# Editing a minibinder against a putative transcriptional regulator

The target is a putative transcriptional regulator with C-terminal CBS domains from Methylococcaceae, possibly just one domain of it.

Target sequence: MRIGDILKNKRLSLGLTQQELENRSGVTQSMISKLEQGQAENISIDALRRLARALSCLTVDLLPEKDKIKK

Starting binder: SEESERMLEKAKQLIDIAISPGSSPEEVRDVYAEVAEVAAMEGRELARKIKEYMKKLAEEHPYLREFYDEFSKYMDELVKEYQ

This is the structural model for those sequences.
């Protein structure tokens, strides 16, 4: 599971649109959309922390479990 | 435990993001504080593993030595409080 999948699940569990999450977090809707679609290259610690705050979770809660298969 | 190992991997990822270029010292400090609190609440074993990871990073990146020294002590204090 990627950061984007976790982000989307938490956003939807709160009933938020991507625009409403932008309003709460200050992270643009475009960036949120890219993250949720797996199209973002990297996320800054600032953006990650702002999203966690807006979703009322710990920053570590947005991070995926380590995949068993790594190359 | 399996839950402890999952949290260890998440904590390492968060630290790695925080120490990436472009982060401020305050952002690094805030992440180290979150990880220390989470680790101490989970238990002594996770706290020990997190301290080992922070120590390794301080050996590789001298500017992290101050963070390691501060948050290793902070984590020890929290473990005594929570456990």
């Amino acid at each position: 599971m990627r950061i984007g999948d976790i982000l989307k699940n938490k956003r939807l569990s709160l009933g938020l649109t991507q625009q409403e999450l932008e309003n709460r977090s200050g992270v643009t809707q475009s960036m949120i959309s890219k993250l949720e679609q797996g199209q973002a290259e990297n996320i800054s610690i600032d953006a990650l922390r702002r999203l966690a705050r807006a979703l009322s979770c710990l920053t570590v809660d947005l991070l995926p479990e380590k995949d068993k298969i790594k190359k | 435990s399996e839950e402890s190992e999952r949290m260890l991997e998440k904590a390492k990822q968060l630290i790695d993001i925080a120490i990436s270029p472009g982060s401020s010292p305050e952002e690094v400090r805030d992440v180290y504080a979150e990880v220390a609190e989470v680790a101490a609440m989970e238990g002594r074993e996770l706290a020990r593993k997190i301290k080992e990871y922070m120590k390794k990073l301080a050996e590789e990146h001298p500017y992290l030595r101050e963070f390691y020294d501060e948050f290793s002590k902070y984590m020890d204090e929290l473990v005594k409080e929570y456990q």

Every structure and outcome here comes from prediction, and nothing has been measured.

## 1. K10I and Q13N

Together, binder edits K10I and Q13N are predicted to diminish binding sharply. In the starting binder, K10 rests against target L63, and Q13 hydrogen-bonds to the backbone of target P64. The mutant cannot be placed reliably, and either edit could be responsible. The starting binder remains the parent sequence, the one on which new edits are made.

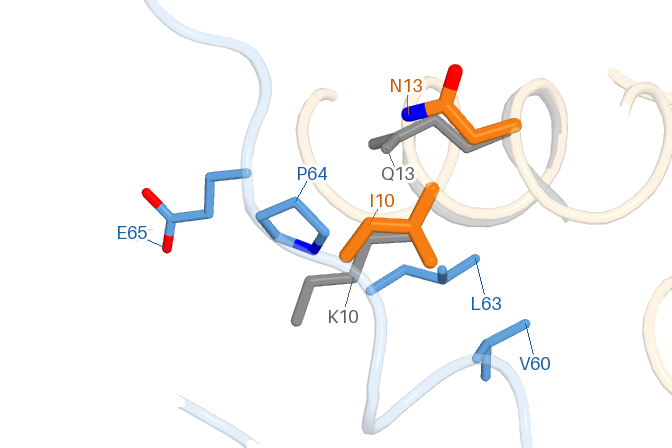
K10I and Q13N overlaid on the parent pose near target L63 and P64, with old side chains gray, new ones orange and target residues blue. These views use one predicted model apiece and draw its polar contacts as dashes; the description keeps to bonds found in a majority of the models.

## 2. I17M and P21Q

I17M with P21Q comes out ahead in the prediction and becomes the parent sequence. Binder M17 lies against target I45, as isoleucine did. Where proline made no lasting contact, Q21 touches target S44 and hydrogen-bonds to the backbone of I43 and I45. An amide suits exposed backbone because it can both donate and accept hydrogen bonds, though this mutant cannot separate the two edits.

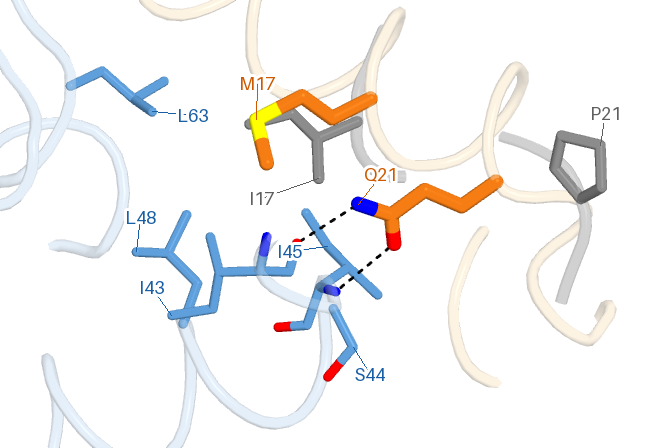
I17M and P21Q beside target I43, S44 and I45.

## 3. K10V, Q13D and E34Y

Combining K10V, Q13D and E34Y puts the mutant far behind in the prediction. In the parent sequence, K10 lies along target V60, L63 and E65, Q13 meets target L63 and K66, and E34 hydrogen-bonds to target T59. With all three replaced, no dependable arrangement emerges.

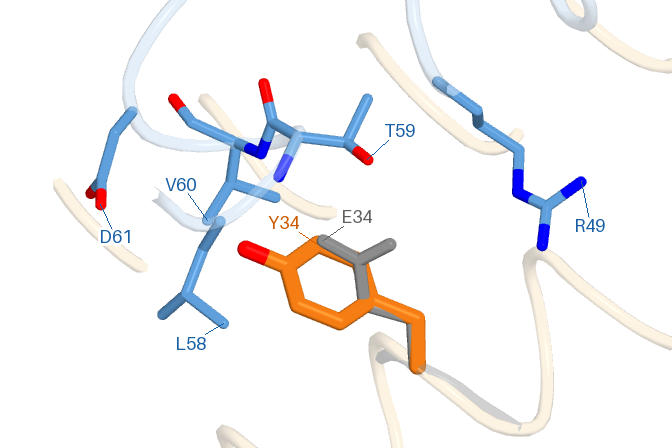
E34Y overlaid on the parent pose near target L58, T59 and V60.

## 4. E9Q and P62G

E9Q and P62G leave predicted binding about level and are not kept. Binder residue 9 only grazes target K66 in either form, and binder residue 62 makes no sustained contact, so there is probably little to gain or lose.

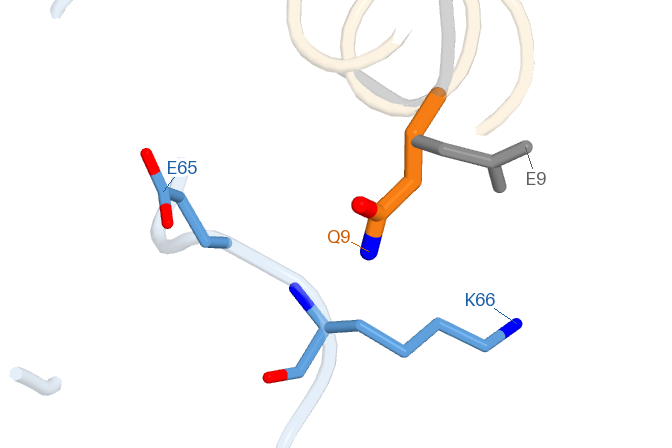
E9Q beside target E65 and K66.

## 5. Q21T

Q21T is predicted to diminish binding. Glutamine's hydrogen bonds to the backbone of target I43 and I45 disappear, and threonine merely brushes I45, probably because it is too short. Binder L14 also loses touch with target I45, and a new salt bridge from binder E34 to target R49 does not compensate. Q21 stays.

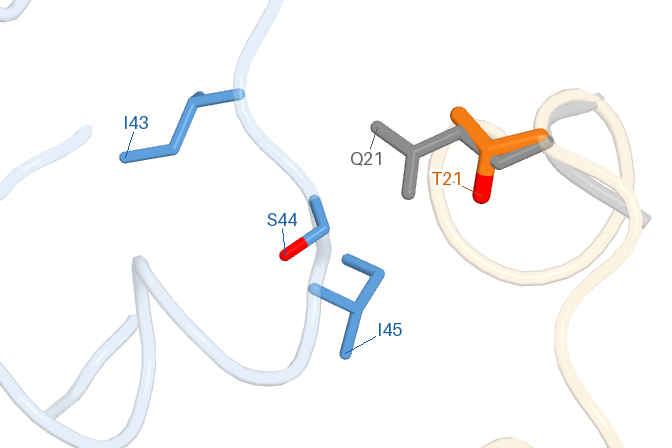
Q21T with target I43, S44 and I45.

## 6. L14K, M17W and V31I

The mutant carrying L14K, M17W and V31I comes out far behind in the prediction. All three parent residues touch target I45, and L14 also reaches target T59, V60 and L63. A charge or a bulky ring may fit poorly on this largely hydrophobic patch, but without a trustworthy model of the complex, the cause remains open.

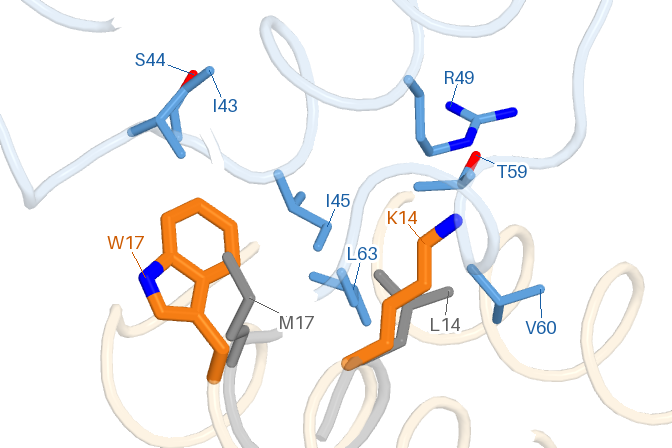
L14K and M17W overlaid on the parent pose near target I45, V60 and L63.

## 7. L14G and A18I

Pairing L14G with A18I is predicted to diminish binding greatly, leaving the binder's placement uncertain. Glycine removes the leucine side chain that spans target I45 and L63, and it tends to destabilize helices. Isoleucine adds bulk where alanine only skims target I45. Either could contribute.

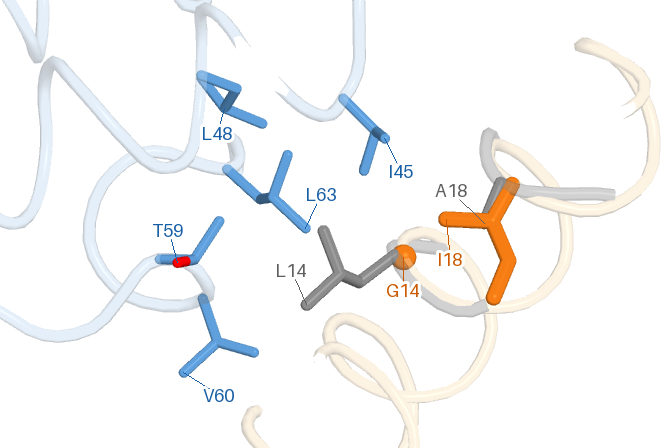
L14G and A18I overlaid on the parent pose near target I45, T59, V60 and L63.

## 8. A11L, Q13R and S23A

A11L, Q13R and S23A are predicted to boost binding, and all three enter the parent sequence. Binder L11 settles against target V60, which alanine hardly reached. R13 keeps the contacts with target L63 and K66 and adds a hydrogen bond to the backbone of P64. Binder residue 23 still only brushes target I45. The longer side chains plausibly explain the gain, though neither is tested alone.

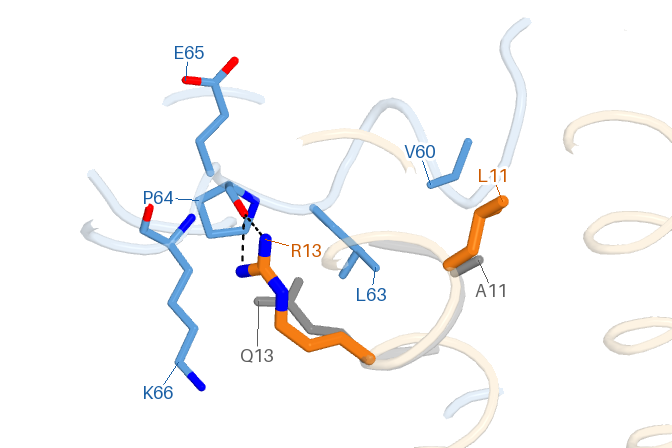
Q13R and A11L beside target V60, L63, P64 and K66.

## 9. L11F and R13Y

With L11F and R13Y, the design falls far behind in the prediction. Binder F11 still meets target V60, while Y13 retains target L63 but loses K66 and the hydrogen bond to P64. A rigid ring may follow this target loop less well than a flexible chain, although phenylalanine's bulk could also matter.

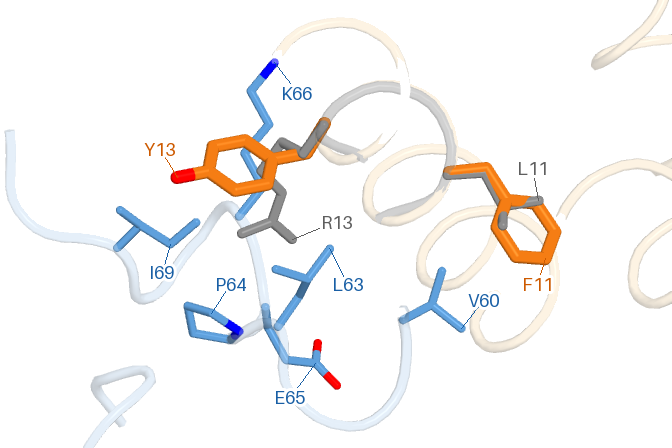
R13Y and L11F with target V60, L63, P64 and K66.

## 10. M17I

The reversion M17I is predicted to diminish binding sharply. Methionine now touches target I45 and L48, whereas isoleucine loses both and meets L63. A long, unbranched side chain seems to reach this patch better, suggesting that I17M contributed to the gain in mutant 2.

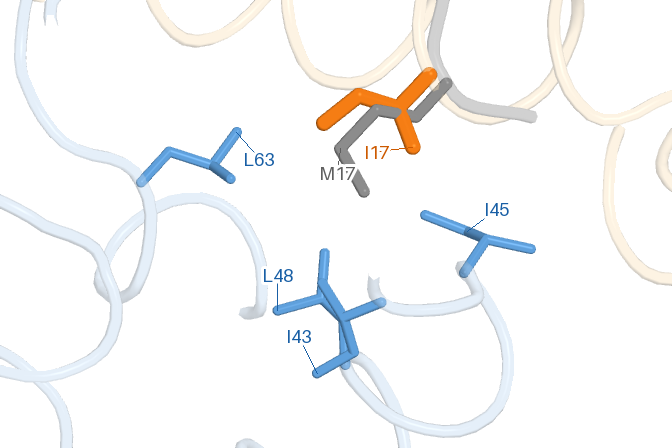
M17I among target I45, L48 and L63.

## 11. R13Q, M17L and A33G

R13Q, M17L and A33G come out behind in the prediction. Binder Q13 keeps target K66 but gives up L63 and the hydrogen bond to P64. L17 holds target I45 but misses L48, so shorter reach may matter at both positions. Binder G33, like the alanine it replaces, has no lasting target contact, though it could loosen the second helix.

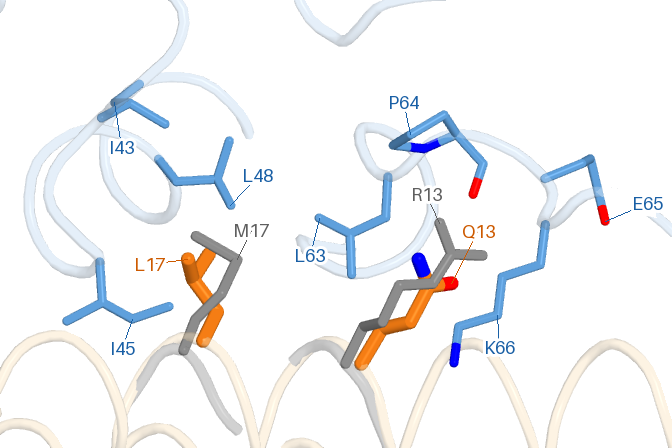
R13Q and M17L near target I45, L48, L63, P64 and K66.

## 12. E9D

Predicted binding is essentially unchanged by E9D, and the parent sequence stands. Neither acid contacts the target consistently, which fits the tolerance seen at this position in mutant 4.

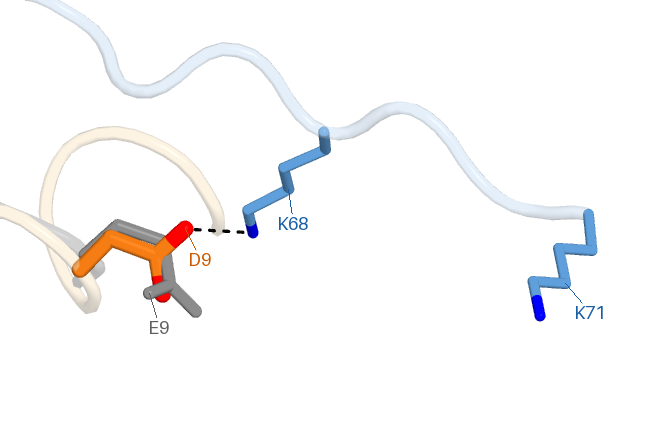
E9D with target K68 and K71.

## 13. E34Y

On its own, E34Y lands far behind in the prediction. Binder E34 sits against target L58 and T59, hydrogen-bonding to the T59 side chain and the backbone of T59 and V60. The mutant yields no reliable complex, probably because tyrosine cannot reproduce the carboxylate's network. This edit alone might account for the result of mutant 3.

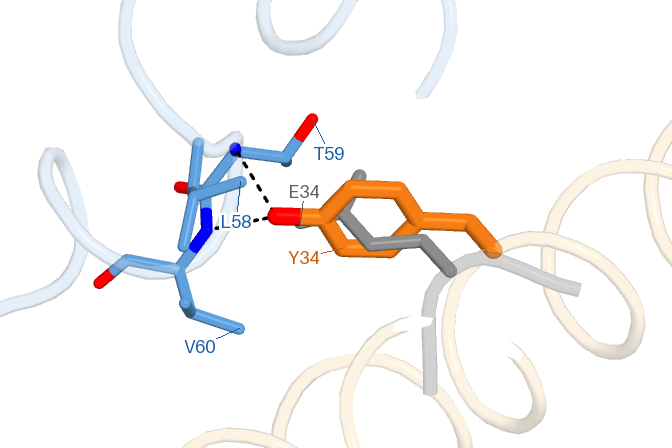
E34Y overlaid on the parent pose beside target L58, T59 and V60.

## 14. R13M, E27D and V28L

R13M, E27D and V28L finish roughly even in the prediction and are not carried forward. Binder M13 loses the backbone hydrogen bond but lies along target L63, P64 and K66. D27 remains near the like charge of target D46 while gaining a salt bridge to R49, and binder residue 28 stays out of steady contact. Arginine's length may matter more than its charge, or a loss and a gain may cancel.

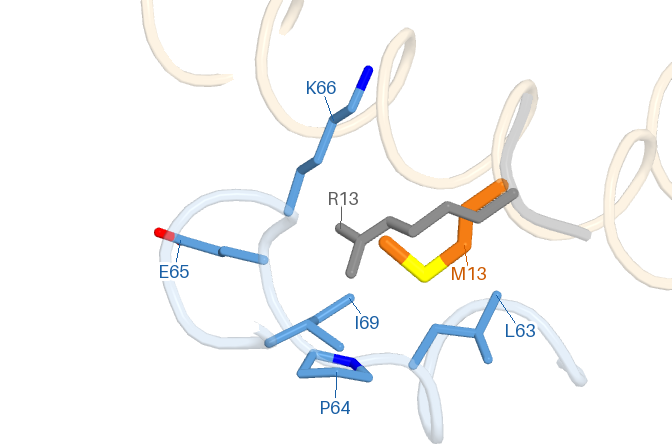
R13M beside target L63, P64 and K66.

## 15. E27F, E34D and V38I

The combination of E27F, E34D and V38I is predicted to diminish binding severely, with no convincing placement on the target. Aspartate may be too short for E34's hydrogen bonds to target T59 and V60. However, binder E27, near target D46, and binder V38, at the edge of target L58, change too, so the cause is not isolated.

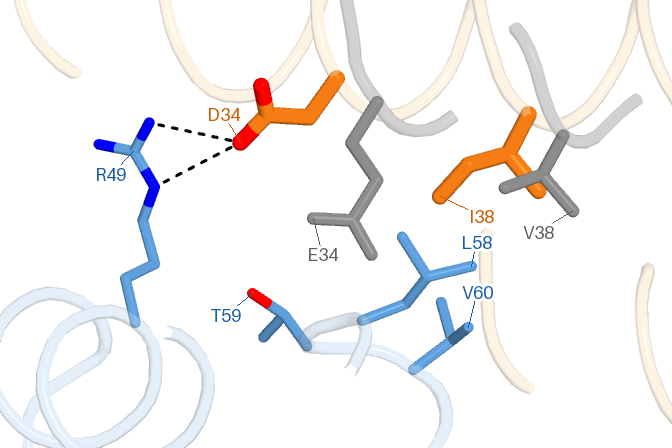
E34D and V38I overlaid on the parent pose near target L58, T59 and V60.

## 16. R6Q

R6Q comes out ahead in the prediction and is kept. Arginine forms a salt bridge with target E65. Glutamine gives that up but still rests on E65 and hydrogen-bonds to the backbone of target K66. Surface salt bridges often contribute little, which may explain why the trade pays.

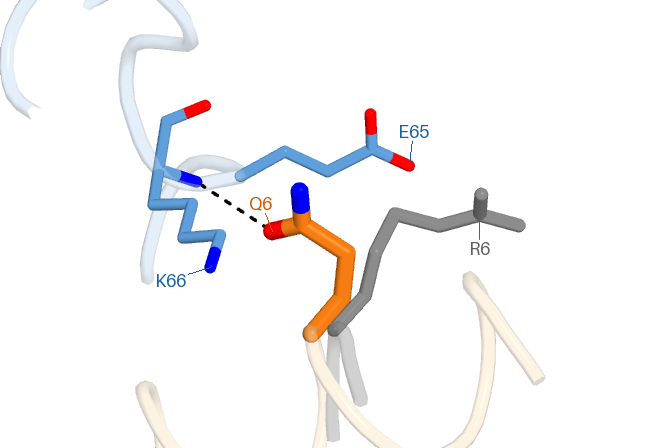
R6Q with target E65 and K66.

## The final design

The best design is mutant 16, far ahead of the start in the prediction. It carries R6Q, A11L, Q13R, I17M, P21Q and S23A.

Final binder: SEESEQMLEKLKRLIDMAISQGASPEEVRDVYAEVAEVAAMEGRELARKIKEYMKKLAEEHPYLREFYDEFSKYMDELVKEYQ

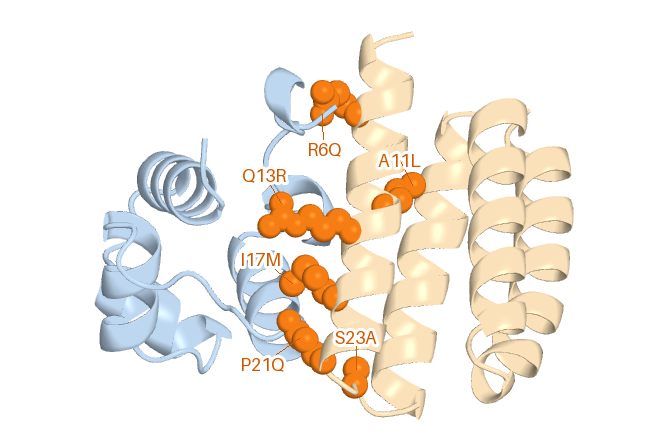
The final complex, with the target pale blue, the binder pale orange and side chains that differ from the start as orange spheres.

## What this target wants

The predictions favor a hydrophobic center, with binder M7, L11 and L14 against target V60, and binder M17 and V31 against target I45. The clearest evidence is at position 17, where methionine reaches target L48 and isoleucine and leucine do not.

Around that center, they favor polar side chains long enough to reach the target's backbone. Single edits support binder Q6 at target K66, binder Q21 at target I43 and I45, and binder E34 at target T59 and V60. Long, flexible chains also appear to suit the loop around target L63, with lysine at binder position 10 and arginine or perhaps methionine at 13. In the final model, R13 retains only its contact with L63, so its hydrogen bond may be dispensable. Binder position 9 tolerates both substitutions tried.

The predictions argue directly against M17I, Q21T and E34Y. They also disfavor shortening K10, replacing L14 with lysine or glycine, placing aromatic rings at binder positions 11, 13 or 17, and shortening E34, though those warnings come only from combined edits.